# Designing a minibinder against peptide deformylase

The target is peptide deformylase from Chloroflexota.

Target sequence: MAVREILIYPQSKNELRAKSQPVEKIDKSLKHLIADLKDTLQAHENGIGLASPQINVHKQVVIVCLGYEQEGEWVTGPPEALINPRVIEAGDERRDFDGCLSFPGLYGETIRPHLLRVTGLDEQGQPFDRYYEGFNAVVVHHEIDHLEGVLFIDRVQSAKDLYTLEKNTRGQTIRVPFNAKIPG

Starting binder: MWTEEDFKDFEQSIIRLLRYMRENGLNFGKDMERFFEIFRELFIENGMDTESLDESYRAILKE

Every structure and binding effect described here is a computer prediction, not a measurement.

## Step 1

The binder takes two swaps, Leu17→Lys in helix 1 and Leu42→Ile in helix 2, and the modelled interface improves. Lys17 still lies against target Phe178, while its positive tip adds a salt bridge to target Glu166, a plausible source of the gain. Ile42 keeps leucine's contact with target Ile153. Both enter the working design.

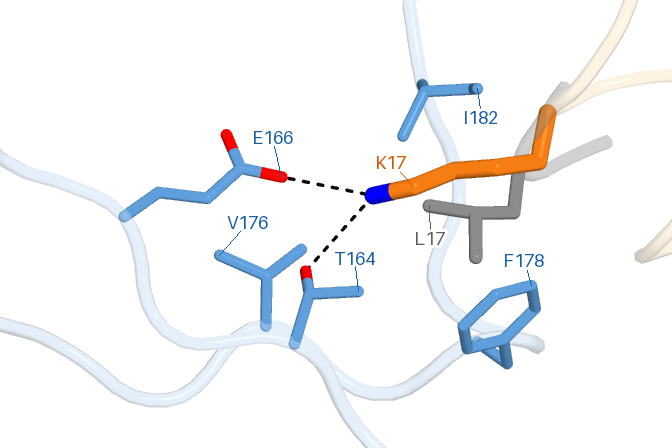
Leu17→Lys near target Glu166 and Phe178, with the old side chain gray, the new one orange and target residues blue. In every panel, a dashed line is a polar contact in that particular model; the text goes by what most predictions agree on, which may be fewer bonds.

## Step 2

Lys17→Ser in helix 1, with Phe39→Val and Ile42→Ala in helix 2, is expected to hurt badly. No reliable binding pose emerges. All three side chains shrink, probably giving up the salt bridge and hydrophobic packing against target Leu106, Ile153 and Phe178. The working design stays.

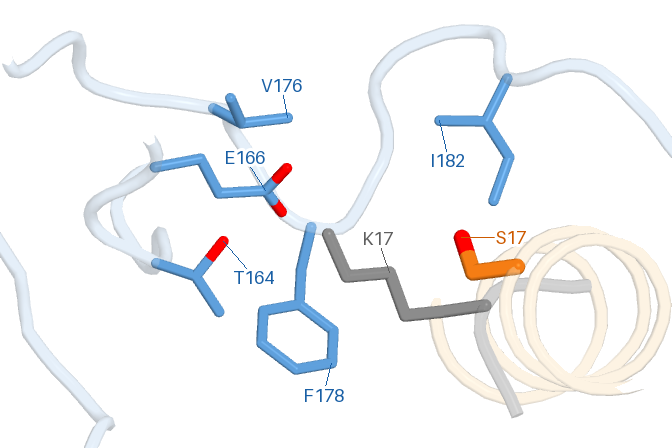
Lys17→Ser near target Glu166 and Phe178, with the variant overlaid on the earlier pose.

## Step 3

With Arg34→Trp, Glu37→Asp and Glu45→Gln, all in helix 2, the modelled interface deteriorates. The binder's placement becomes uncertain, and the swaps are dropped. Glu45 had hydrogen-bonded to target Tyr9 and paired with target Arg17; neutral glutamine cannot form that salt bridge. The other swaps may disturb hydrogen bonds to target Pro104's backbone and Gln11.

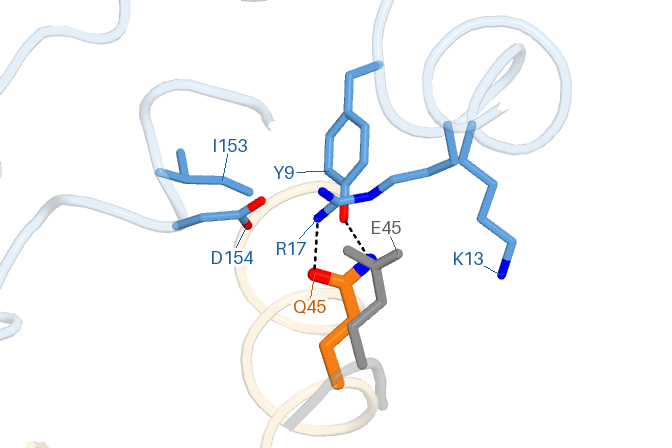
Glu45→Gln near target Tyr9, Lys13 and Arg17.

## Step 4

Phe10→Lys in helix 1 joins Arg34→Ala and Phe39→Leu in helix 2. The modelled interface deteriorates sharply, leaving no dependable pose, so none is kept. Both phenylalanines had touched target Phe178, and Phe10 also met target Ala159 and Leu162. A charge probably suits this greasy patch poorly.

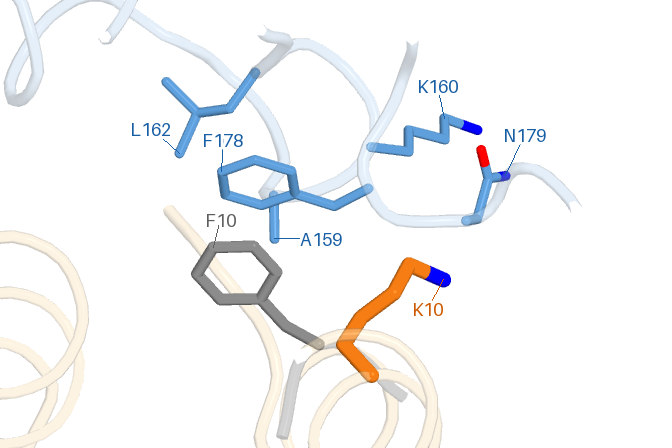
Phe10→Lys near target Ala159, Leu162 and Phe178.

## Step 5

Combining Arg16→Tyr in helix 1 with Glu37→Gln and Glu45→Ile in helix 2 is expected to hurt greatly. The binder cannot be placed with confidence, and the set is discarded. Arg16 only grazed target Ile182, so a likelier cause is Ile45, which can neither hydrogen-bond to target Tyr9 nor pair with target Arg17.

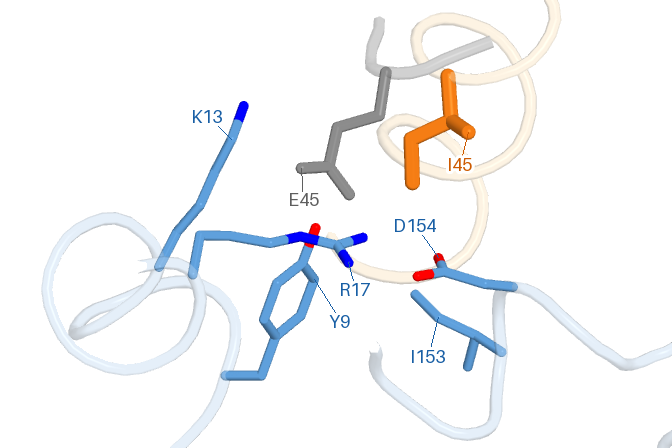
Glu45→Ile near target Tyr9, Lys13 and Arg17.

## Step 6

After Ser13→Thr in helix 1 and Arg34→Ala and Ile38→Leu in helix 2, the modelled interface deteriorates severely. Ser13 had touched target Asn179, and Ile38 target Tyr9 and Phe103. Those swaps are conservative, whereas alanine removes Arg34's reach to target Pro104. Without a trustworthy pose the cause stays open, and the working design is unchanged.

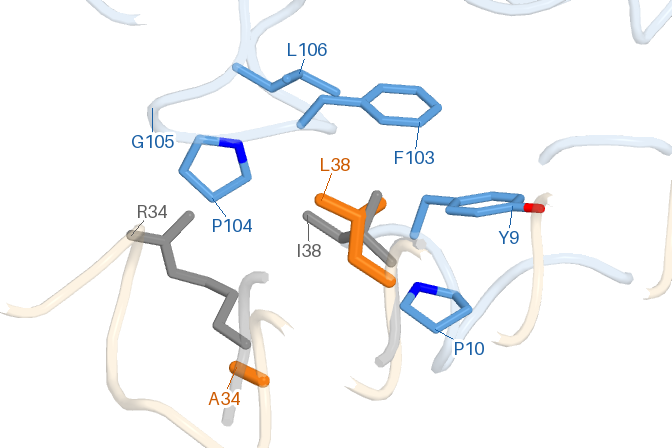
Ile38→Leu and Arg34→Ala near target Tyr9, Phe103 and Pro104.

## Step 7

Ser13→Ala in helix 1, plus Phe39→Gln and Glu45→Lys in helix 2, is expected to hurt considerably. No convincing pose is found, and all three are dropped. Glutamine puts a polar group where a ring met target Leu106 and Phe178, while Lys45 would face like charges on target Lys13 and Arg17.

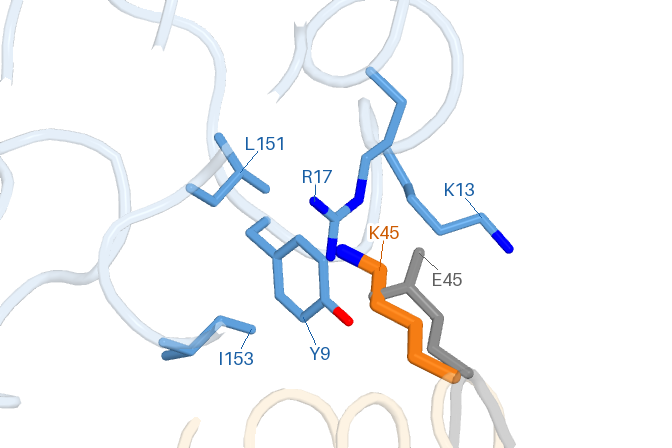
Glu45→Lys near target Tyr9, Lys13 and Arg17, with the variant overlaid on the earlier pose.

## Step 8

Ser13→Asp in helix 1, together with Glu37→Leu and Ile38→Met in helix 2, is expected to help. Asp13 touches target Phe178 instead of Asn179. Leu37 stays on target Pro10 but gives up the hydrogen bond to target Gln11. Flexible Met38 reaches target Leu106 as well as Tyr9 and Phe103, and binder Ile42 now meets Tyr9 too. Fuller hydrophobic packing may explain the gain. All three carry forward.

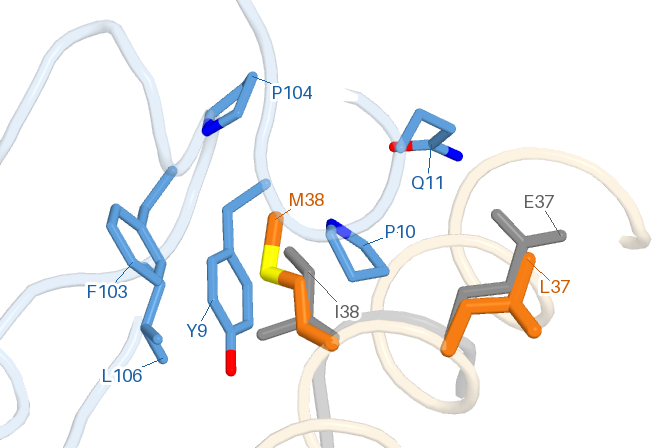
Ile38→Met and Glu37→Leu near target Tyr9, Pro10, Phe103 and Leu106.

## Step 9

Helix 2 receives Arg34→Ile, Glu41→Met and Ile42→Leu, and the modelled interface deteriorates. Ile34 only brushes target Pro104, without arginine's backbone hydrogen bond. Met41 preserves glutamate's packing but loses the salt bridge to target Lys13. Leu42 keeps target Ile153 but loses Tyr9. Any of these losses could matter, and the set is rejected.

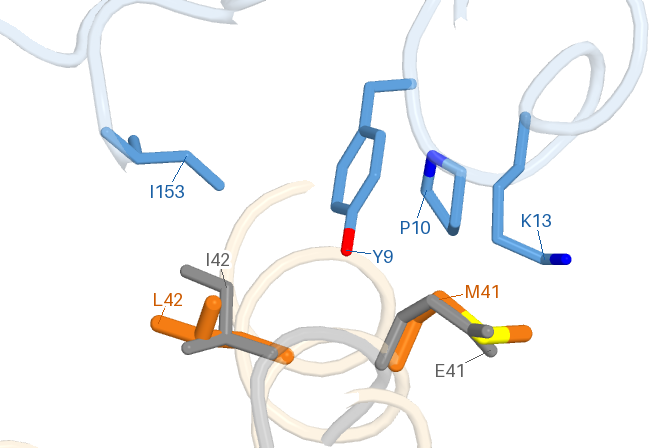
Glu41→Met and Ile42→Leu near target Tyr9, Lys13 and Ile153.

## Step 10

In the loop between helices 1 and 2, Leu26→Asp, Phe28→Tyr and Gly29→Glu are expected to help. None of these positions steadily touches the target before or after, so the contacts offer no explanation. The more polar loop joins the working design.

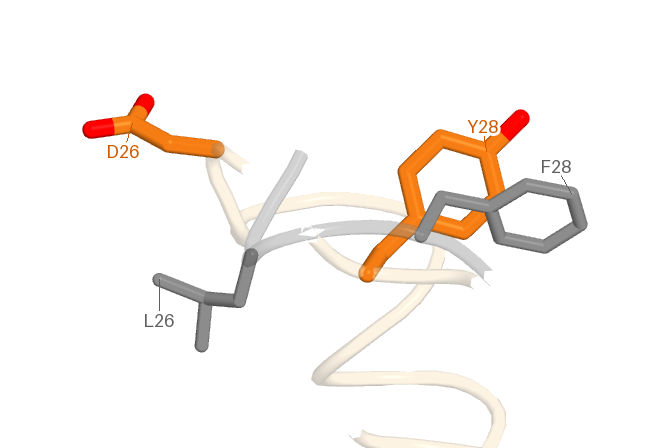
Leu26→Asp and Phe28→Tyr, with the old binder overlaid on the new pose and no target residue close enough to draw.

## Step 11

When Lys17→Arg and Tyr20→His in helix 1 accompany Glu45→Ile in helix 2, the modelled interface deteriorates markedly. The pose becomes unreliable, and nothing is kept. Arginine retains the charge but may not reproduce Lys17's hydrogen bond to target Thr164. Histidine offers target Ile182 a smaller ring, and Ile45 again removes the acid facing target Arg17.

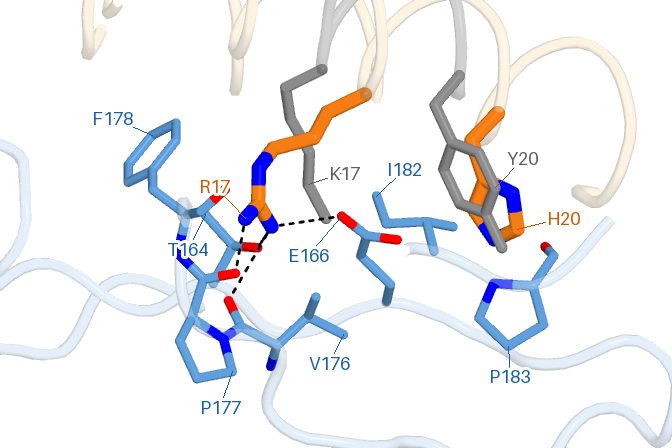
Lys17→Arg and Tyr20→His near target Thr164, Glu166 and Ile182.

## Step 12

Asp6→Glu in helix 1 comes with Asn27→Phe and Lys30→Thr in the loop, and the modelled interface improves. None of the old residues made steady contact. Now Glu6 grazes target Ser158, Phe27 lies against target Glu166, and Thr30 meets target Pro104. Binder Glu29 gains hydrogen bonds to target Tyr107 and the Gly105 backbone. The loop's engagement apparently outweighs binder Arg34 and Met38 leaving Pro104. The swaps are retained.

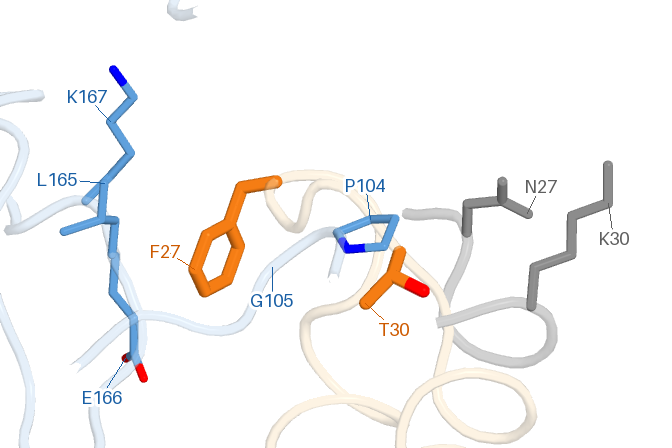
Asn27→Phe and Lys30→Thr near target Pro104 and Glu166, with the old binder overlaid on the new pose.

## Step 13

Phe10→Leu and Glu23→Arg in helix 1, with Arg34→Leu in helix 2, are expected to help. Leu10 keeps target Ala159 and Phe178 but loses Leu162. Positions 23 and 34 had lacked steady contacts; now long Arg23 hydrogen-bonds to target Gly184's backbone, and nonpolar Leu34 rests on target Ile8 and Pro104.

Elsewhere, binder Glu6 hydrogen-bonds to target Ser158, and binder Tyr28 meets target Leu165 and Lys167. These gains seem to offset backbone hydrogen bonds lost by binder Trp2 and Glu29, and Thr30's lost packing. This becomes the working design.

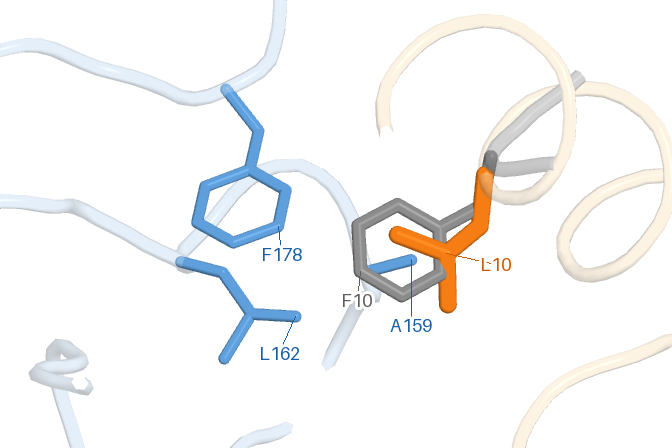
Phe10→Leu near target Ala159, Leu162 and Phe178.

## Step 14

Pairing Ile14→Leu in helix 1 with Glu41→Ile in helix 2 is expected to hurt substantially. Leu14 makes fuller contact with target Phe178, but Ile41, like methionine earlier, preserves packing while losing the salt bridge to target Lys13. Binder Phe27 and Tyr28 also lose contacts along target residues 164–166. The charge probably matters, and both swaps are dropped.

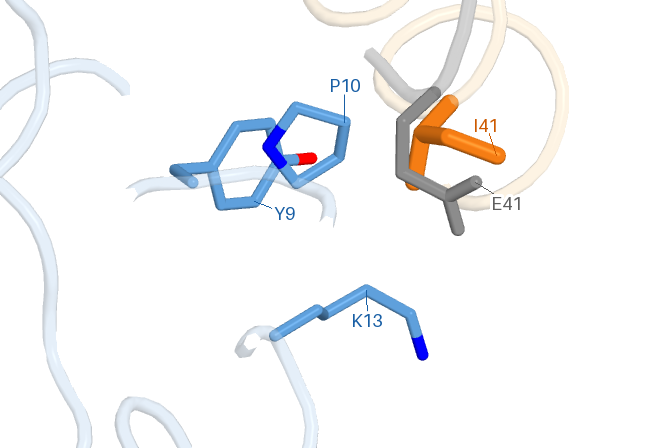
Glu41→Ile near target Tyr9, Pro10 and Lys13.

## Step 15

With Gly25→Pro in the loop, Asn46→Arg in helix 2 and Lys62→Ala in helix 3, the modelled interface deteriorates steeply. None of the old residues steadily touched the target. Arg46 adds hydrogen bonds to the backbone of target Ile153 and Val156, but binder Lys17 loses target Thr164 and Phe178. Rigid proline may distort the loop, though that is conjecture. The working design stays.

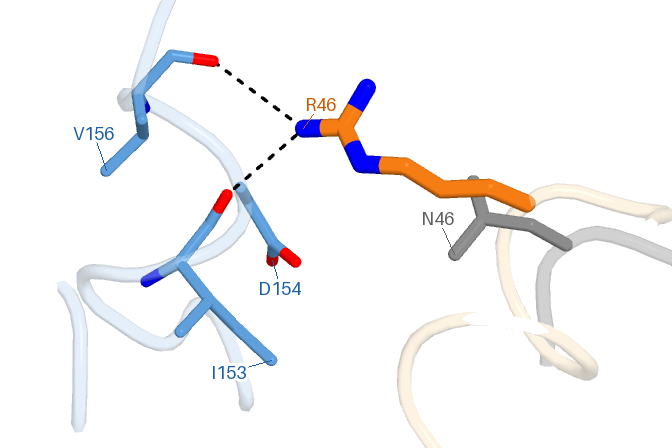
Asn46→Arg near target Ile153 and Val156.

## Step 16

Phe27→Asn in the loop, plus Phe35→Val and Glu45→Tyr in helix 2, is expected to hurt heavily. No credible pose remains, and the set is discarded. The swaps remove rings that lay against target Thr164, Glu166 and Phe178, and tyrosine cannot replace the salt bridge to target Arg17.

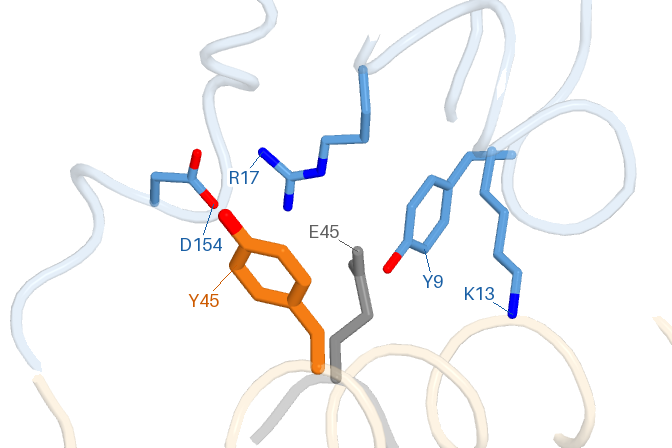
Glu45→Tyr near target Tyr9, Lys13 and Arg17.

## What this target wants

The best design comes from step 13 and carries the swaps of steps 1, 8, 10, 12 and 13. Its modelled interface is confidently placed and greatly improved over the start.

Final binder: MWTEEEFKDLEQDIIRKLRYMRRNGDFYETDMELFFLMFREIFIENGMDTESLDESYRAILKE

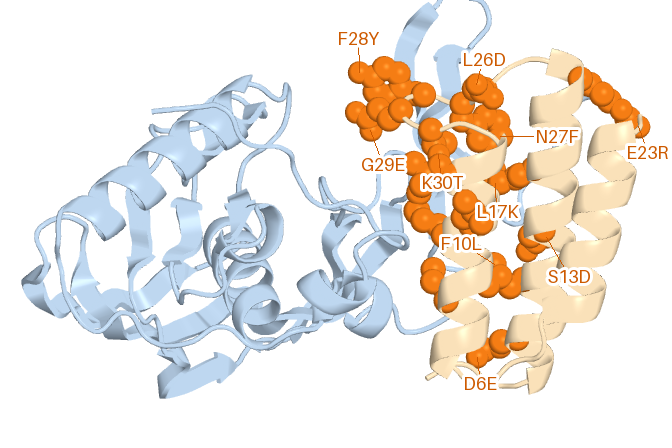
The whole final complex, with the target pale blue, the binder pale orange and side chains that differ from the start as orange spheres.

Swaps always came in groups, so individual preferences are inferences. The predictions favor hydrophobic cover on two patches. Binder Leu10, Phe35 and Phe39 gather around target Phe178, while binder Leu34, Leu37, Met38 and Ile42 cover target Ile8, Tyr9, Pro10, Phe103, Pro104, Leu106 and Ile153.

They also favor complementary charges: binder Lys17 facing target Glu166, Glu41 facing target Lys13, and Glu45 facing target Arg17 and hydrogen-bonding to Tyr9. At the edges, the favored design has aromatic residues at binder positions 2, 20, 27 and 28, and hydrogen-bonding side chains at 6, 23 and 29.

The predictions argue against removing the acid at binder position 41 or 45, replacing Phe39 with something smaller or polar, and putting a charge at position 10. Every variant that did so fared worse than its working design.